The binder covers a mostly helical surface of the CRISPR-associated endonuclease Cas2 from Nitrosopumilus sp., where acidic side chains lie among exposed tyrosines and lysines. Structures and outcomes here are all predictions, with no measured affinities behind them.

Target sequence: MGQVSFFEINLSYKDINQILDDLYSNIEKTNNNKIKNIYKILDTSKDAISSSLSPSSLSQSSLSQSSPPKTSTKIKLRHDQWIKIIECCQSNEYITELLESKINFLKKYKQKAIN

Starting antibody Fv: VH: EVQLVESGGGLVQPGGSLRLSCAASGFTYGSLHFHWVRQAPGKGLEWVGLINTNSGATIYDPKFQDRATISADNSKNTAYLQMNSLRAEDTAVYYCARRGTNRLEYWGQGTLVTVSS VL: DIQMTQSPSSLSASVGDRVTITCRASRDIDDILNWYQQKPGKAPKVLIYYADRLKEGVPSRFSGSGSGTDYTLTISSLQPEDFATYYCLQDYLSRGTFGQGTKVEIK

The predicted pose of the binder on its target:
Amino acid sequence: MGQVSFFEINLSYKDINQILDDLYSNIEKTNNNKIKNIYKILDTSKDAISSSLSPSSLSQSSLSQSSPPKTSTKIKLRHDQWIKIIECCQSNEYITELLESKINFLKKYKQKAIN
Amino acid sequence: EVQLVESGGGLVQPGGSLRLSCAASGFTYGSLHFHWVRQAPGKGLEWVGLINTNSGATIYDPKFQDRATISADNSKNTAYLQMNSLRAEDTAVYYCARRGTNRLEYWGQGTLVTVSS
Amino acid sequence: DIQMTQSPSSLSASVGDRVTITCRASRDIDDILNWYQQKPGKAPKVLIYYADRLKEGVPSRFSGSGSGTDYTLTISSLQPEDFATYYCLQDYLSRGTFGQGTKVEIK
């Protein structure tokens, strides 16, 4: 398997926004370039969710209960970048637990695939 | 100190165009969304659209999709709104707002556009 | 297109009153709803984001609640400086829609 530990985590639009808020707060305090780079990746991925919607798919009135557009995307980052996100978001228990759970699952999957 | 300053308002004839500027200063990080919001006299707020200055992506309210263009010049930390085919109902104060994803939105003081013959 | 229905359009209240303003979205917006206060001749300012998070510096008499499609702004004890127009904004998938506004007037 690869020499670089990447984890691909599916995150909702809301989850990405909450992470971006905490990253931005850290950037304002620290001016940390590593966190700025992570911010740019997530911000671009959030736009991909929003831009994937066509005007015709949104032209329908809100009168129907049709299934909503895709509201999540897969975020691929190095393991150390995910840890930095968790550190920035530590006051947000929901986000930290979500990310830790997904990372632990992916570690077990990679270990299982190797064996 | 964070500031947003709109400019480019004034009197425009029906069928004409507007090009508004929003100059941003005092932000620690420049990769943010600029929003355009307008308010007709005595009326409520109306969202026009946004640009993500990181990716260049734009999103518009469908009402303005055909005739609005939002752009940015990152070297000047400035966003622009171009609107064509103006009508009397486009008379409004036009605000820019910058959405910092850290839960704070910053607003300019607005620039008045009057569409009148 | 997500529609926002805000009610009431206006209300009259006295200092000390509890004021409740509601917004209903045409679909689930996953709590991505902000509340703004606007005074005449001024730009709006944000009070609450993500439905229930109070912006730093905003008095604790302001609170937000709700989820899914139904959201509420509450002022627990109205003060003289709270007479203003209030707007909800949904920003789900980066596509903003304001409610129509609620003008809070002194009785």

H: and L: mark the heavy and light chains, and unprefixed residues belong to the target. Numbering is sequential along each chain. Each mutant is compared with the parent sequence, the best design so far.

## L:Y92G

In CDR-L3, L:Y92 rests against Y13 and T71. What happens when it becomes glycine?

Prediction: The mutant underperforms badly in silico and cannot be placed reliably on the target. Glycine probably removes useful aromatic packing and loosens the loop.

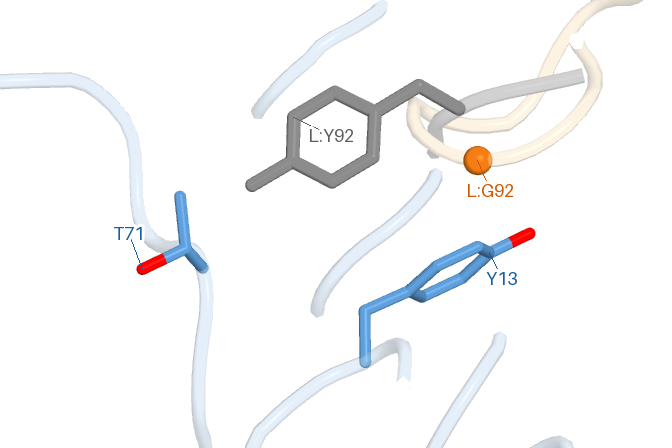
L:Y92G near Y13 and T71, with the old side chain gray, the new one orange and target residues blue. The close-ups each come from a single predicted structure, whose polar contacts are dashed; the description keeps to bonds found in a majority of the models.

## L:L93S

L:L93 lies against Y13 and L53, and its backbone hydrogen-bonds to S50. How does serine compare?

Prediction: The modelled interaction gets much weaker, with no dependable binding geometry. Small, polar serine likely cannot cover this hydrophobic patch.

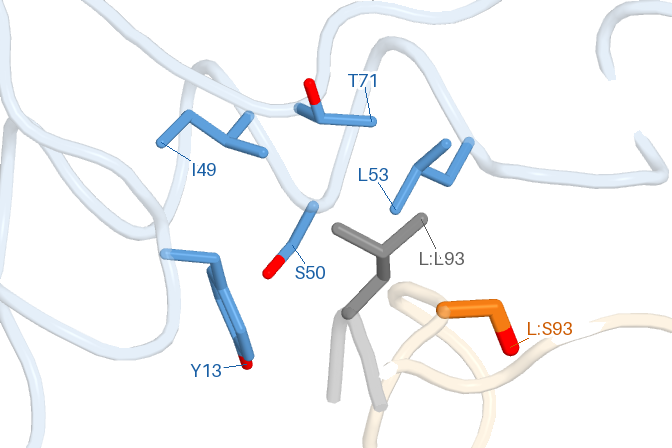
L:L93S with Y13, S50 and L53.

## H:G100Q

H:G100, in CDR-H3, only grazes D21. What does glutamine do here?

Prediction: It outperforms glycine in silico. The new side chain lies against Y24 and hydrogen-bonds to Y24 and E28, apparently reaching surface that glycine leaves unused. This mutant becomes the parent sequence.

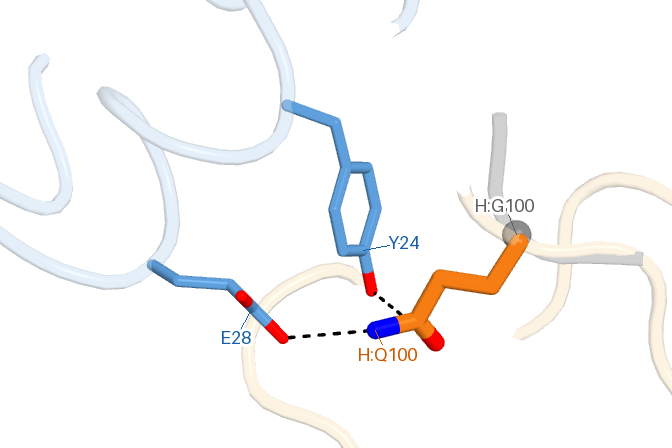
H:G100Q with Y24 and E28.

## H:S55Y

In CDR-H2, H:S55 hydrogen-bonds to D47. What is the effect of tyrosine?

Prediction: The mutation is expected to destabilize the complex. The ring meets T44 and D47, but the serine's bond is lost, as are those from H:H33 to D43 and H:Q100 to Y24. Added bulk seems a poor trade for a short, well-placed hydroxyl.

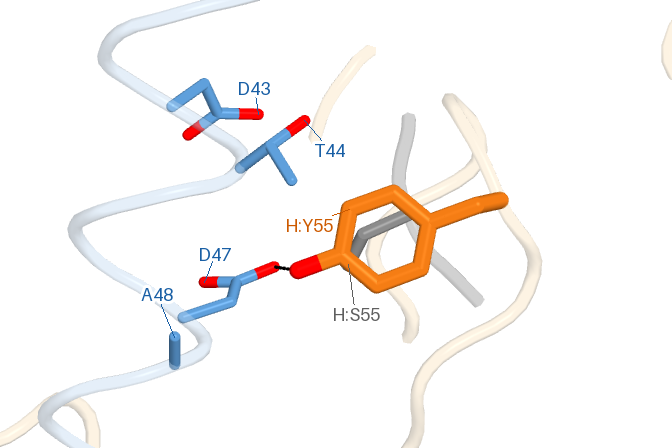
H:S55Y with D43, T44 and D47.

## H:N52H + H:T101V + L:S94H + L:R95D

H:N52 hydrogen-bonds to D43 and D47, and H:T101 touches D21. L:S94 bonds to Y13 and S50, while L:R95 bonds to the L53 backbone and contacts L58. How do these mutations fare together?

Prediction: The modelled interaction gets far weaker, and the Fv's position is uncertain. Several polar contacts may be disrupted, but this mutant cannot show which change matters most.

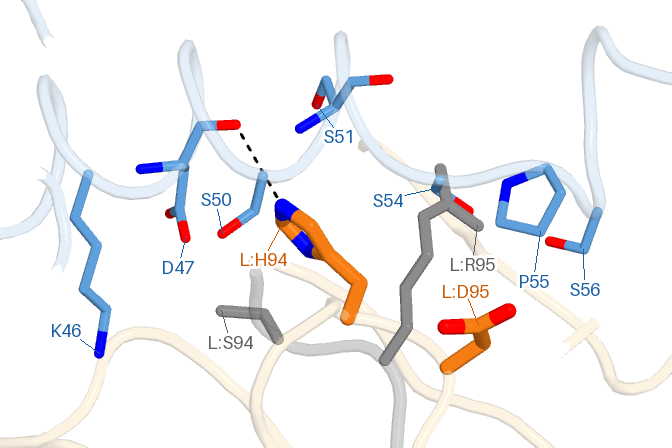
L:S94H + L:R95D near D47, S50 and P55.

## L:S94P

L:S94 hydrogen-bonds to Y13 and S50, and its backbone also bonds to Y13. What follows from proline?

Prediction: A large destabilization is expected, and no trustworthy arrangement emerges. Proline has neither a hydroxyl nor a backbone NH, so it probably breaks this network and may distort the loop.

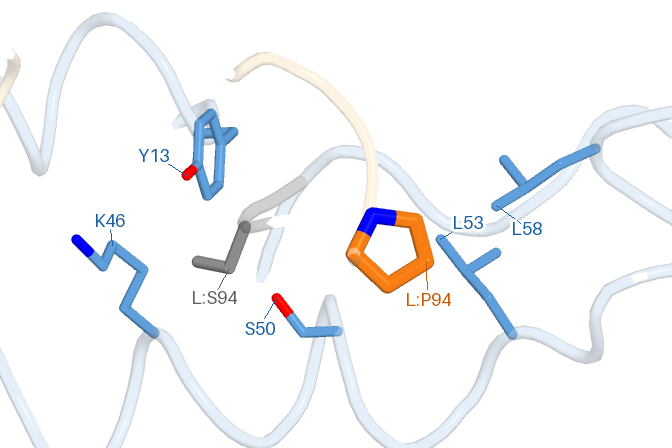
L:S94P overlaid on the parent's pose, with Y13, S50 and L53.

## H:L104R

H:L104, in CDR-H3, has no lasting contact with the target. What does arginine change?

Prediction: The modelled interaction gets stronger. Arginine lies along Y24 and E28, hydrogen-bonds to S25 and forms a salt bridge with E28. Its length and charge seem to suit this acidic edge. An unfavorable approach of H:R99 to K46 also disappears. The parent sequence gains H:L104R.

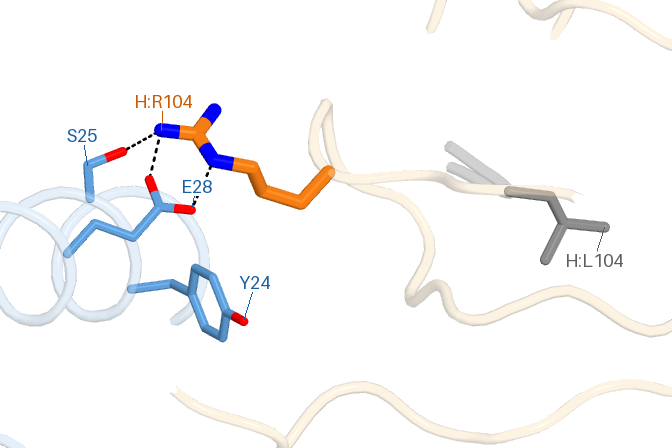
H:L104R with Y24, S25 and E28, the old binder overlaid on the new pose.

## H:L32P

In CDR-H1, H:L32 now sits against Y24. How does proline fare?

Prediction: It underperforms in silico. Proline makes no consistent target contact, and neighboring H:S31 loses Y39. Shorter reach and a constrained backbone may both contribute.

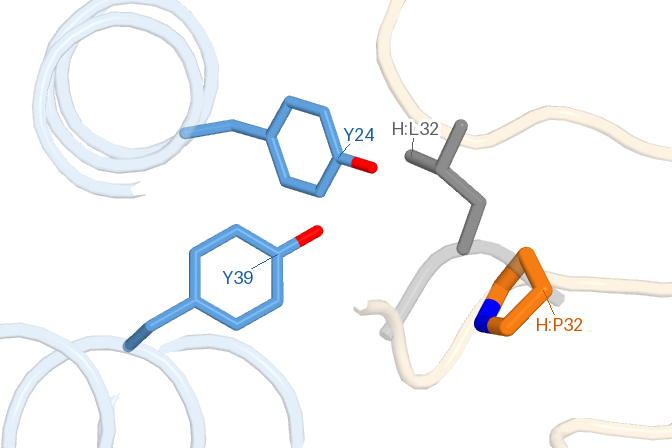
H:L32P with Y24 and Y39.

## H:S55K

H:S55 still hydrogen-bonds to D47. What about lysine beside this aspartate?

Prediction: The modelled interaction weakens. Lysine forms no salt bridge and merely brushes T44. Like tyrosine, it seems too long to reproduce the serine's bond, despite its complementary charge.

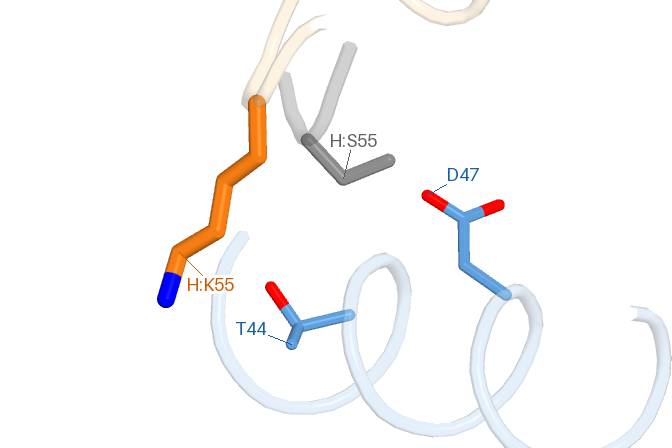
H:S55K with T44 and D47.

## H:Y29D + H:N52D + L:D30P + L:D31T

H:Y29 contacts Y24, I27, K36 and Y39, and H:N52 bonds to D43 and D47. L:D30 touches K14, with which L:D31 forms a salt bridge. What does this combination do?

Prediction: It is expected to destabilize the complex severely. H:D29 hardly reaches K36, the K14 salt bridge is gone, and H:D52 puts negative charge beside D43 and D47. Lost packing, lost attraction and new repulsion could all contribute.

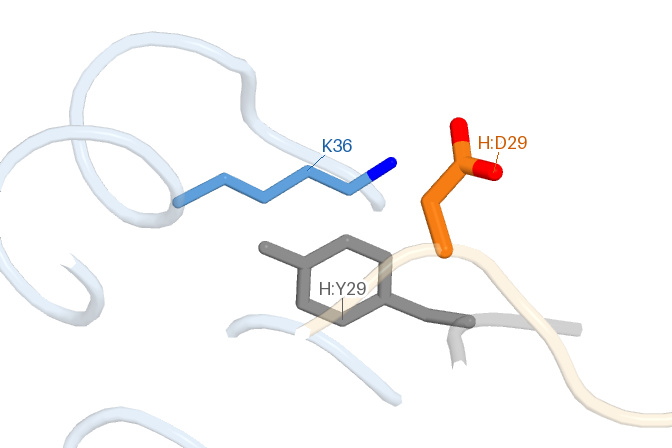
H:Y29D with K36, the old binder overlaid on the new pose.

## H:N52H

The amide of H:N52 hydrogen-bonds to both D43 and D47. What does histidine do on its own?

Prediction: The mutant underperforms by a wide margin in silico. Histidine keeps the bond to D43 but only leans on D47. The compact amide appears better shaped to serve both carboxylates, which may partly explain the earlier combinations that replace it.

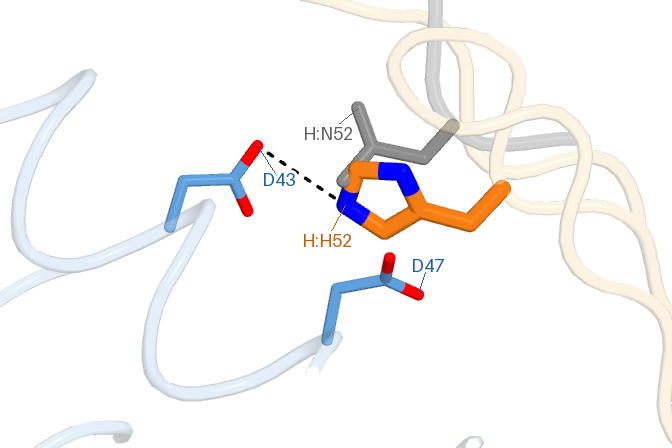
H:N52H with D43 and D47.

## H:Y29V + H:N102D + H:Y106F + L:R53M

H:Y29 spans Y24, I27, K36 and Y39. H:N102 hydrogen-bonds to D21, H:Y106 skims E28, and L:R53 bonds to Q18. What is their joint effect?

Prediction: The modelled interaction gets much weaker. Valine retains Y24 and I27 but loses K36 and Y39, and the other new residues make no persistent contact. Reduced coverage and an aspartate near D21 are plausible causes, though neither is isolated.

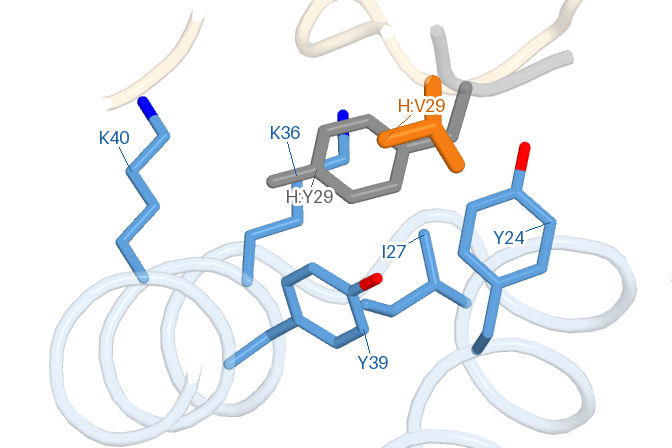
H:Y29V with Y24, I27, K36 and Y39.

## H:A57L + H:N102Q + H:R103D + L:R27A

H:A57 is at the fringe of D47, H:N102 hydrogen-bonds to D21, and H:R103 bonds to S25. L:R27 has no regular contact at this stage. What is their joint effect?

Prediction: Together they are expected to stabilize the complex. H:L57 settles against D47 and S51, while H:Q102 bonds to N17 and, through its backbone, to D21. H:D103 and L:A27 stay clear of the target. The added contacts may outweigh the lost S25 bond, but credit belongs to the set, all of which enters the parent sequence.

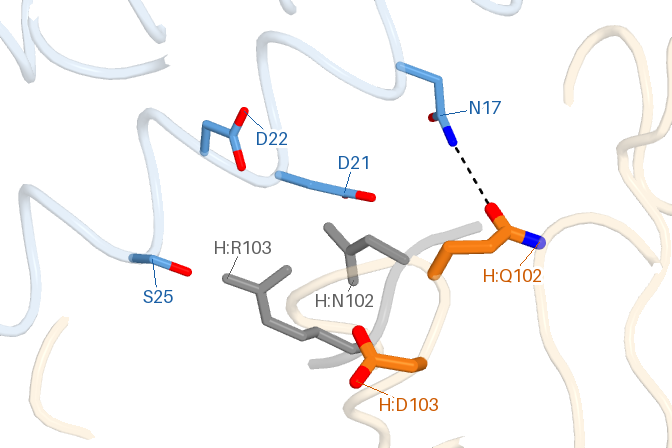
H:N102Q + H:R103D with N17, D21 and S25.

## H:Y29S + L:Y92H + L:S94P + L:R95I

H:Y29 covers Y24, I27, K36 and Y39, and L:Y92 meets Y13 and T71. L:S94 bonds to Y13 and S50, while L:R95 bonds to the S50 backbone and touches L53. How does this mutant compare?

Prediction: It underperforms heavily in silico. H:S29 keeps only K36, and L:H92 scarcely reaches its partners. L:P94 touches S50 and L53, and L:I95 touches P55, without their predecessors' hydrogen bonds. L:S94P is very costly alone, so the others' shares are unclear.

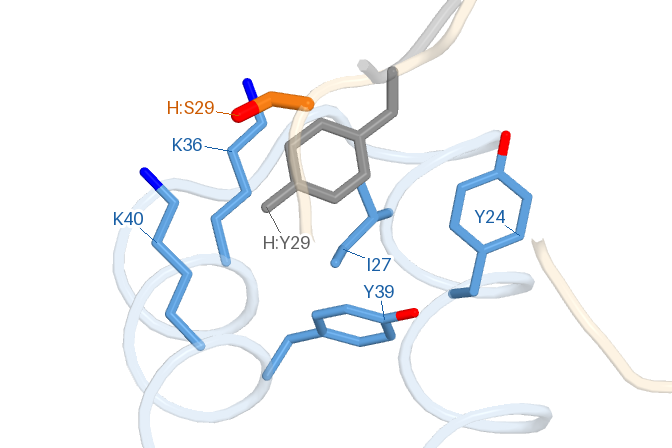
H:Y29S with Y24, I27, K36 and Y39.

## L:R53K

In CDR-L2, L:R53 hydrogen-bonds to Q18. What happens with lysine?

Prediction: The modelled interaction is essentially unchanged, and the parent sequence stays. Lysine keeps the charge but loses the contact, suggesting that this bond contributes little.

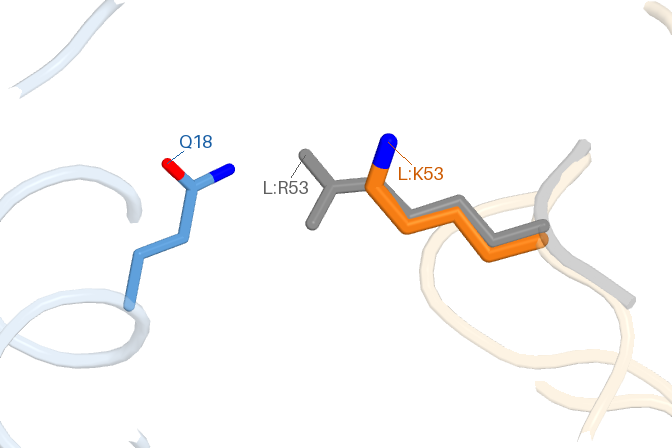
L:R53K with Q18.

## L:R95K

L:R95 bonds to the S50 backbone and lies against L53. What does the same exchange do here?

Prediction: The mutant performs about equally in silico and is not carried forward. Lysine holds neither contact, so both seem dispensable. Whether the charge matters is unresolved, since aspartate and isoleucine appear here only in combinations.

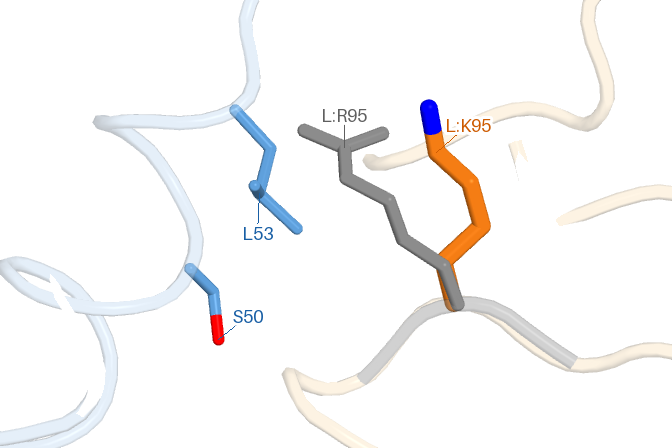
L:R95K with S50 and L53.

## What this target wants

The best design carries H:A57L + H:G100Q + H:N102Q + H:R103D + H:L104R + L:R27A. It far outperforms the starting Fv in silico, with a confidently modelled interface.

Final sequence: VH: EVQLVESGGGLVQPGGSLRLSCAASGFTYGSLHFHWVRQAPGKGLEWVGLINTNSGLTIYDPKFQDRATISADNSKNTAYLQMNSLRAEDTAVYYCARRQTQDREYWGQGTLVTVSS VL: DIQMTQSPSSLSASVGDRVTITCRASADIDDILNWYQQKPGKAPKVLIYYADRLKEGVPSRFSGSGSGTDYTLTISSLQPEDFATYYCLQDYLSRGTFGQGTKVEIK

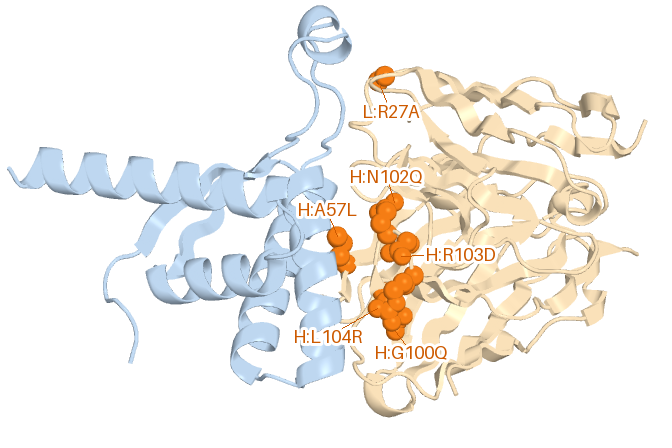
The whole final complex, with the target pale blue, the binder pale orange and side chains that differ from the start as orange spheres.

Around Y13 and S50, the predictions favor an aromatic L:Y92, a hydrophobic L:L93 and a small, hydrogen-bonding L:S94. At D43 and D47, they favor the compact, neutral donors H:N52 and H:S55. Near Y24 and E28, they reward longer side chains, polar H:Q100 and positive H:R104, alongside the hydrophobic H:L32.

Support for the broad ring of H:Y29, the L:D31 salt bridge to K14, and the added contacts of H:L57 and H:Q102 comes only from combined mutations. Lysine is tolerated at L:53 and L:95.

The predictions argue against stripping the side chains at L:92 or L:93, placing proline at L:94 or H:32, and enlarging H:52 or H:55. Negative charge facing D43 and D47 also looks best avoided.